Designing a helical minibinder against a Nonomuraea Ig-like domain

The surface covered by the binder is a patch of beta strands and adjoining loops on an Ig-like domain-containing protein from Nonomuraea. It presents aliphatic and aromatic side chains alongside glycines, which leave the backbone exposed.

Target sequence: MVGWCIAVLGAAMLAAPSTQAAGGYICVTGEFSQGRVSAENCAGNGLRDVTVIIWYGDAGTYTCRNATFYPLASHLEATGCAV

Starting binder, with 63 residues in three helices: MSEKEAKKIVKEIQKVLEEHPSEETDRLFQELIEELKEEQAKNMSPEKQAEKAKKFIEKIRSQ

Here is the predicted structure of the unmutated complex.
């Protein structure tokens, strides 16, 4: 038990702060199917745990675990999404 | 509101985010996201959401 507590010093690596910022996107149109969002004319940022707001199409607010933003096309592909 | 007008507003959002990169801009954008989540929960139209987006744009540009 005590020697295992020194491995807890290794768990001090677990205390390293997460630097990933929450993100969000606002999209004019989009579709939601099978936990995925494909959206057009988007603005925002973020790669993980993003909020996606869609105004038209499958309009609503989605929380997605992963997102890829294509800024030249203003296109968003997101996965792990739930309403 | 037309989809063409909506596209213009969203393009302006992205433009101000790119032109004014800062922690304050990110915080204000996150506040906008939270406000729009609340508007969606109330089933408010995209027009009312766009009004809040326009206020965000003006606030960033006036800095």
């Amino acid at each position: 038990m005590v020697g295992w507590c020194i491995a807890v010093l290794g768990a001090a690596m677990l205390a390293a702060p997460s630097t990933q910022a929450a993100g969000g996107y606002i999209c004019v149109t989009g579709e939601f199917s099978q936990g995925r969002v494909s959206a057009e004319n988007c603005a925002g940022n973020g790669l993980r745990d993003v909020t996606v707001i869609i105004w038209y199409g499958d309009a609503g607010t989605y929380t997605c675990r992963n997102a890829t933003f294509y800024p030249l096309a203003s296109h968003l592909e997101a996965t792990g999404c739930a309403v | 509101m037309s989809e063409k007008e909506a596209k213009k507003i969203v393009k302006e959002i992205q433009k101000v985010l790119e032109e004014h990169p800062s922690e304050e801009t990110d915080r204000l954008f996150q506040e906008l996201i939270e406000e729009l989540k609340e508007e969606q929960a109330k089933n408010m139209s995209p027009e009312k959401q766009a009004e809040k987006a326009k206020k965000f744009i003006e606030k960033i540009r006036s800095q």

All structures and binding effects here are computational predictions, with no experimental measurement behind them. Initially, helix 1 lies across target V28, A43 and G44, helix 2 covers target I26 and I53, and helix 3 meets target W55. Each variant is built on and compared with the best design so far, the incumbent. Swapped residues always belong to the binder, and the residues they touch belong to the target.

We begin with Q14T, Q49Y and A50V. Q14 rests on target A43 and hydrogen-bonds to the G44 backbone, Q49 hydrogen-bonds to W55, and A50 packs against that ring. The variant ranks lower. Both hydrogen bonds disappear and V50 only grazes W55, so several losses may add up.

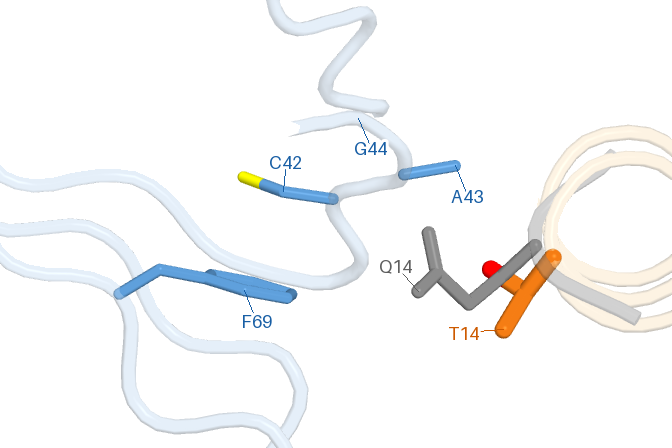
Q14T near target C42, A43, G44 and F69, with the old side chain gray, the new one orange and target residues blue. In every panel, a dashed line is a polar contact in that particular model; the text counts only contacts that most of the models share.

Next come Q40M and I60A. Q40 touches target I53 and G60 and hydrogen-bonds to the I54 backbone, while binder I60 has no steady target contact. The pair is predicted to be neutral and is not kept. M40 retains the packing without the bond, which suggests that the bond is dispensable.

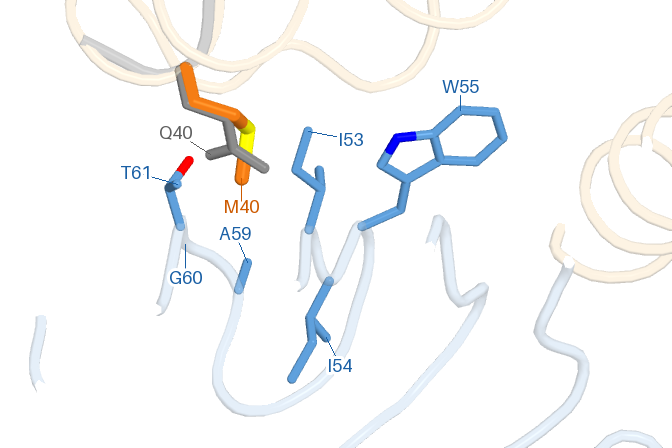
Q40M beside target I53, I54, W55 and A59 to T61.

V10I alters a valine lying on target V28, C42, A43 and W55, and Q49L replaces the glutamine bonded to W55. The modelled interface deteriorates. I10 reaches I26 but leaves W55, and leucine cannot hydrogen-bond to the ring, so a poorer hold on the tryptophan is plausible.

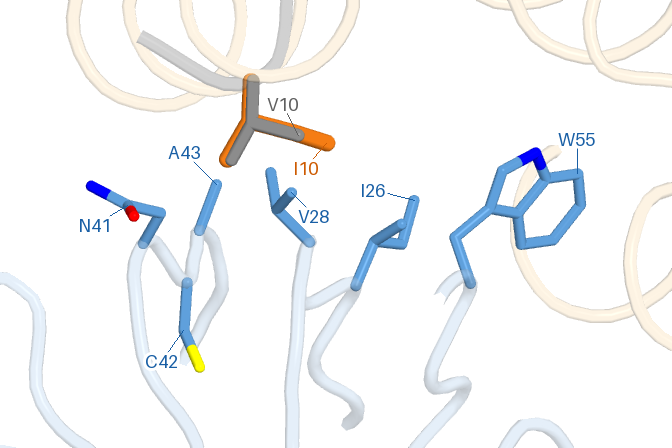
V10I among target I26, V28, N41 to A43 and W55.

V10M, Q40M and Q49M together replace that same valine and the glutamines bonded to target I54 and W55. This variant is superior by the score and becomes the incumbent. M10 spans I26, V28, N41 and W55, M40 touches G60, and M49 lies on W55. Flexible, unbranched methionine may mould well to this surface, although no single swap can take the credit.

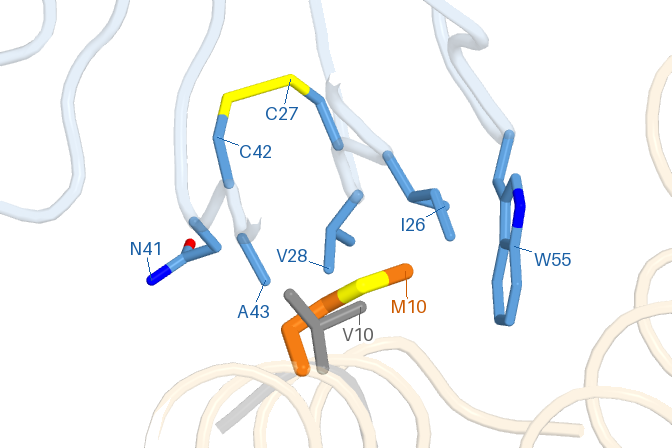
V10M with target I26 to V28, N41 to A43 and W55.

In helix 2, L36F changes a leucine on target I26 and I53, and M40V shortens the residue over G60. The result is a predicted loss. F36 adds W55, but binder F29 loses target G24 and binder K37 loses target T61, perhaps because the bulkier ring displaces the helix.

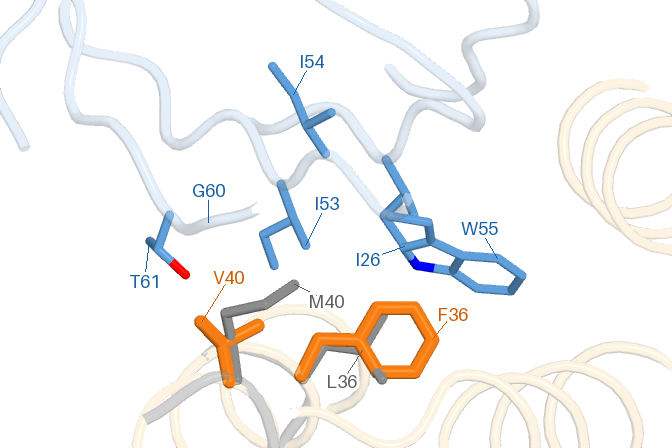
L36F and M40V facing target I26, I53 to W55, G60 and T61.

M49L and A53G change residues that respectively pack on and brush target W55. The variant ranks far lower. L49 still meets the ring, G53 does not, and binder M1 loses W55 and its bond to the Y56 backbone. Leucine may fit poorly, and glycine may destabilize helix 3.

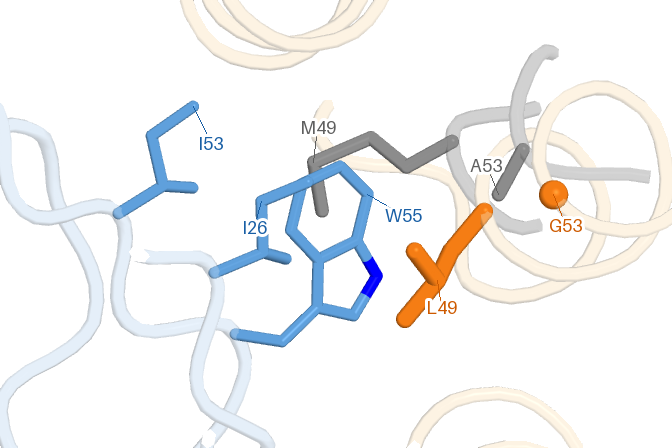
M49L and A53G near target I26, I53 and W55.

Consider I9R with F29N. I9 lightly touches target W55, whereas F29 covers G24, I26 and G44. The modelled interface deteriorates sharply, and the binder cannot be placed with confidence. There are no reliable new contacts to read, but replacing hydrophobic residues with polar ones could undermine both docking and folding.

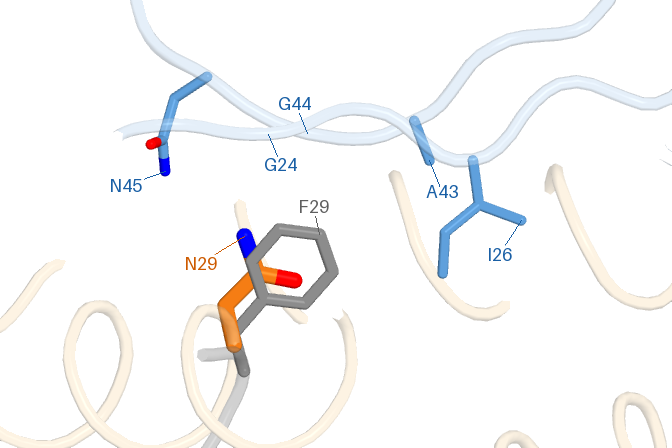
F29N with target G24, I26 and A43 to N45.

E3D, F29I and L36Y alter the glutamate on target V28 and Y56, the same phenylalanine, and the leucine on I26 and I53. The predicted loss is large. D3 keeps only Y56, I29 merely skims the surface, and Y36 adds W55. A branched side chain at 29 probably cannot replace a flat ring over glycines, though the other swaps may contribute.

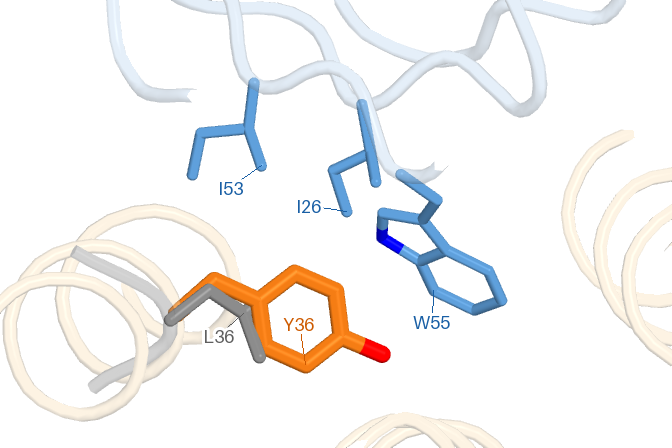
L36Y against target I26, I53 and W55.

M40Q restores glutamine over target G60, while M49L replaces the methionine on W55. This variant is far inferior by the score, even though Q40 hydrogen-bonds to I54, G60 and T61 and L49 still touches W55. Since Q40M looked neutral earlier, suspicion falls on leucine, but the contacts do not explain the drop.

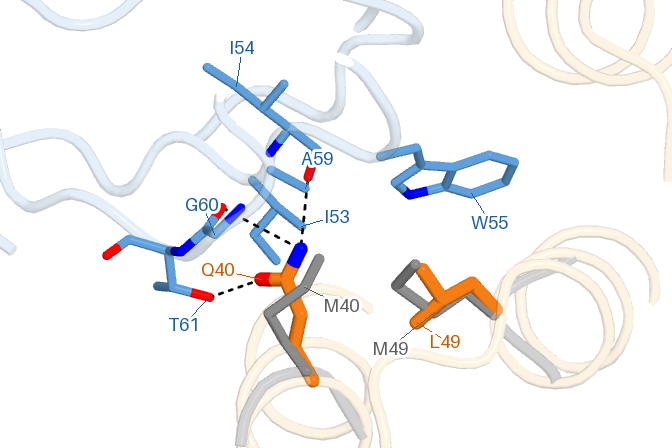
M40Q and M49L beside target I53 to W55 and A59 to T61.

Now take E3K, at the residue on target V28 and Y56, with F29Y, at the ring over G24, I26 and G44. The pair is predicted to be beneficial and gives the new incumbent. K3 adds T29, while Y29 preserves the ring packing and hydrogen-bonds to the backbones of G24 and A43. Tyrosine's hydroxyl plausibly satisfies exposed backbone groups that phenylalanine can only cover.

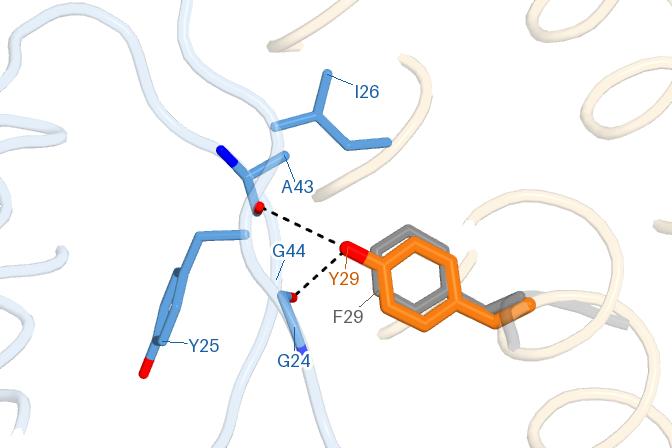
F29Y among target G24 to I26, A43 and G44.

K3E reverses the charge beside target V28, T29 and Y56. It comes with Q30E, at a residue grazing A22 and G23, and E58R, away from the interface. The rank is about the same, and the incumbent stays. E3 keeps only V28 at no apparent cost, which points to tyrosine as the likelier source of the previous gain.

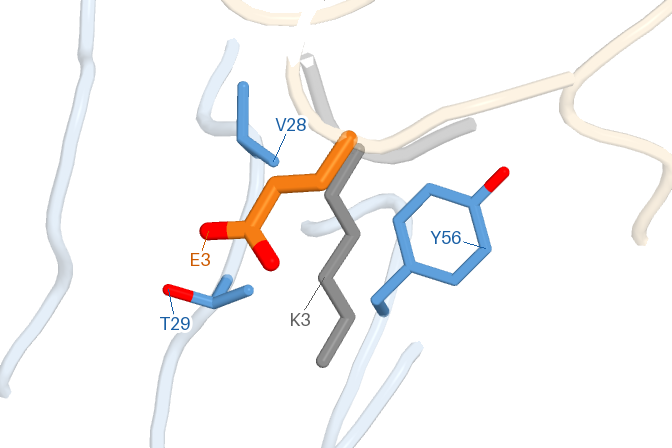
K3E near target V28, T29 and Y56.

Q14G, Y29F and L32K change the glutamine bonded to target G44, the tyrosine bonded to G24 and A43, and a leucine on I26. The combination is predicted to be strongly deleterious. Those hydrogen bonds vanish and K32 leaves the target. Lost anchoring, lost hydrophobic cover and a glycine within helix 1 could all contribute.

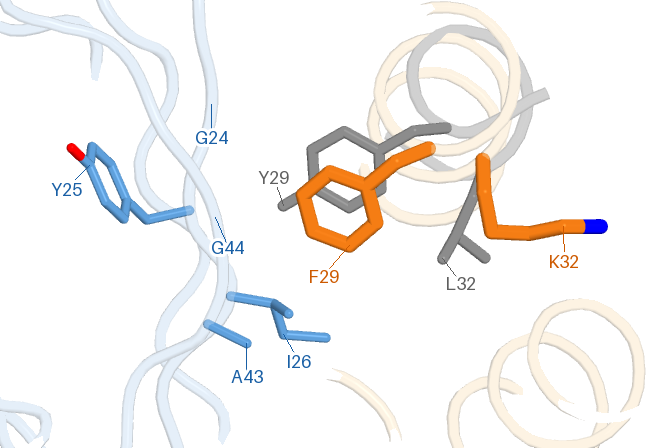
Y29F and L32K with target G24 to I26, A43 and G44.

In the variant M1Y, L17M and L32I, the original M1 packs on target W55 and bonds to the Y56 backbone, L17 brushes G44 and N45, and L32 touches I26. It ranks much lower. Y1 keeps the bond but loses W55, M17 only grazes N45, and I32 loses I26. Even a leucine isomer may have the wrong shape to preserve packing.

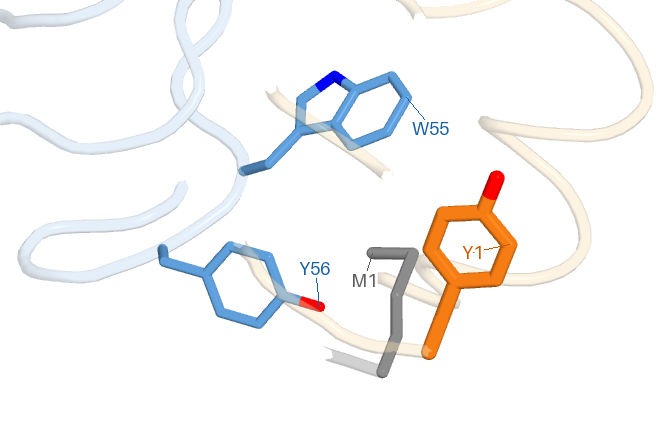
M1Y beside target W55 and Y56.

M10Q, I33V and A50I act on all three helices. M10 now spans target I26 to V28, N41 and W55, I33 covers G24, I26, T51 and I53, and A50 touches W55. A large predicted loss follows. Q10 bonds to the I26 backbone but leaves W55, V33 retains only T51, and I50 stays on W55. The new bond probably cannot repay so much lost hydrophobic packing.

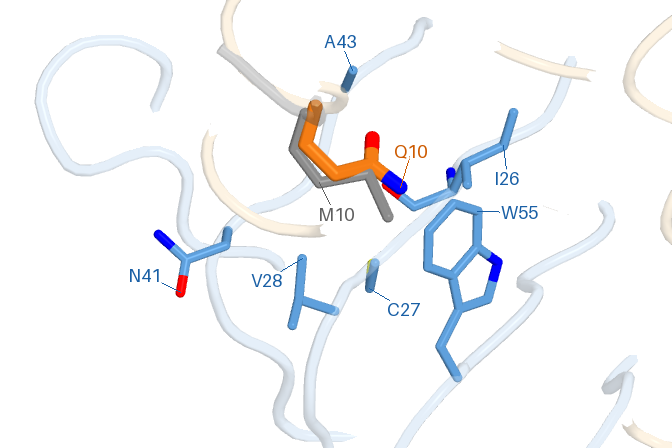
M10Q among target I26 to V28, N41, A43 and W55.

M10V shrinks that wide-reaching methionine, and M40W enlarges the residue on target G60. The score is essentially level, so neither is adopted. V10 packs on V28, C42, A43 and W55, while W40 spreads over A59 to T61. Either both sites are tolerant or the effects cancel.

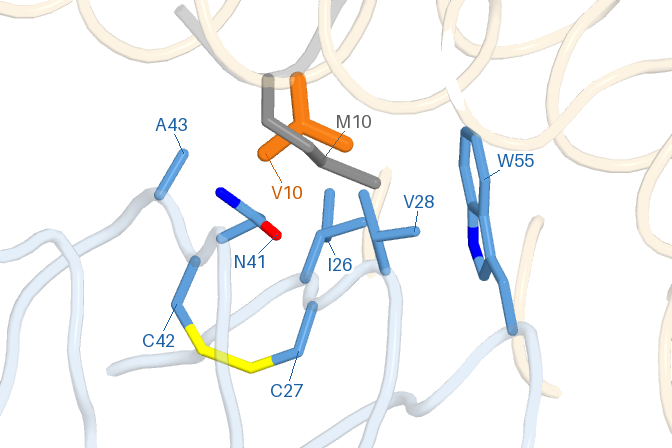
M10V with target I26 to V28, N41 to A43 and W55.

K3T replaces the lysine on target V28, T29 and Y56, and Q14W replaces the glutamine on A43 and G44. The predicted effect is neutral, leaving the incumbent in place. T3 keeps V28 and Y56, and W14 turns to F69 and P71, where new packing may offset the missing hydrogen bond.

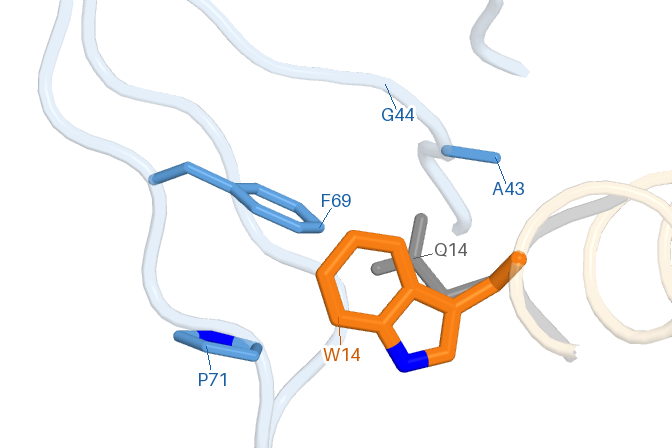
Q14W near target A43, G44, F69 and P71.

K3T appears again with M10I, changing the same lysine and the methionine between target I26 and W55. This variant ranks alongside the incumbent and is not retained. T3 touches only Y56, but I10 covers I26 to V28, C42, A43 and W55. Isoleucine thus seems acceptable here, which hints that Q49L was the liability in its earlier pairing.

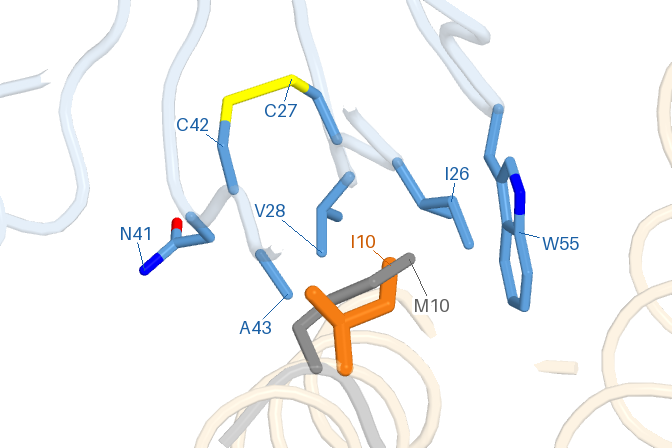
M10I among target I26 to V28, N41 to A43 and W55.

Y29G, K37T and M49L replace the tyrosine anchored to target G24 and A43, a lysine on T51, and the methionine on W55. The modelled interface deteriorates greatly. G29 only grazes W4, T37 shifts to T61, and L49 remains on W55. Removing the ring and its bonds is a likely cause, compounded by the already suspect leucine.

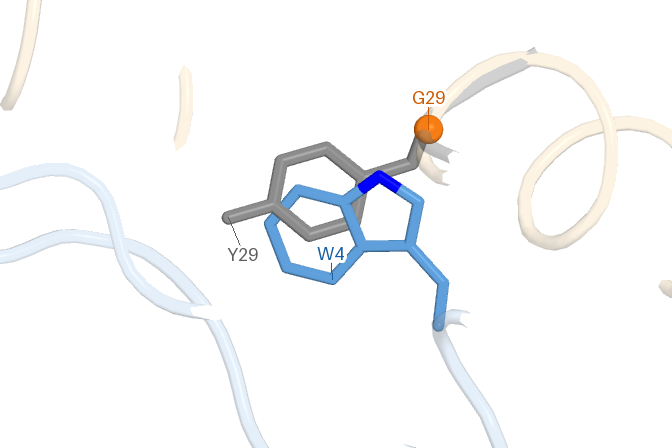
Y29G with target W4, the old binder laid onto the new pose.

The best design overall carries V10M, Q40M and Q49M, followed by E3K and F29Y. It ranks higher than the start, and its interface is predicted with confidence.

Final sequence: MSKKEAKKIMKEIQKVLEEHPSEETDRLYQELIEELKEEMAKNMSPEKMAEKAKKFIEKIRSQ

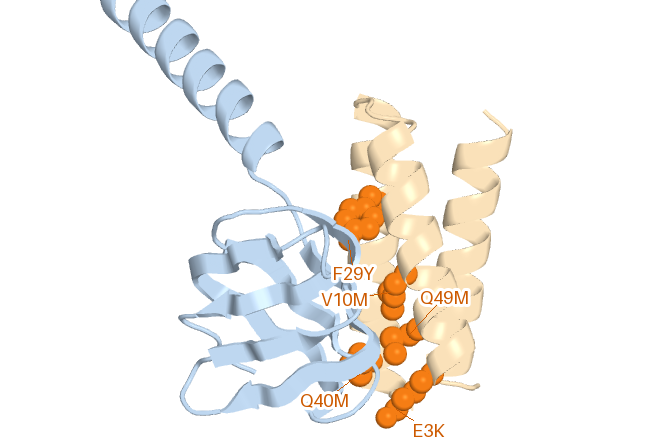
The final complex, with the target pale blue, the binder pale orange and side chains that differ from the start as orange spheres.

For this target, the predictions favor hydrophobic cover over I26, V28, I53 and W55, combined with hydrogen bonds to exposed backbone. Binder position 29 does best with an aromatic ring, preferably tyrosine, against target G24, A43 and G44. Position 49 favors methionine on target W55, and position 10 suits a hydrophobic residue, whether methionine, isoleucine or valine. Binder M1, L32, I33 and L36 are best preserved, whereas positions 3 and 40 appear permissive, and position 14 accepts glutamine or tryptophan.

The predictions disfavor leucine at binder position 49, non-aromatic residues at 29, aromatic bulk at 36, polar replacements for the hydrophobic contacts at 10 and 32, and new glycines within helices. Because these swaps were made in combination, each warning is an inference.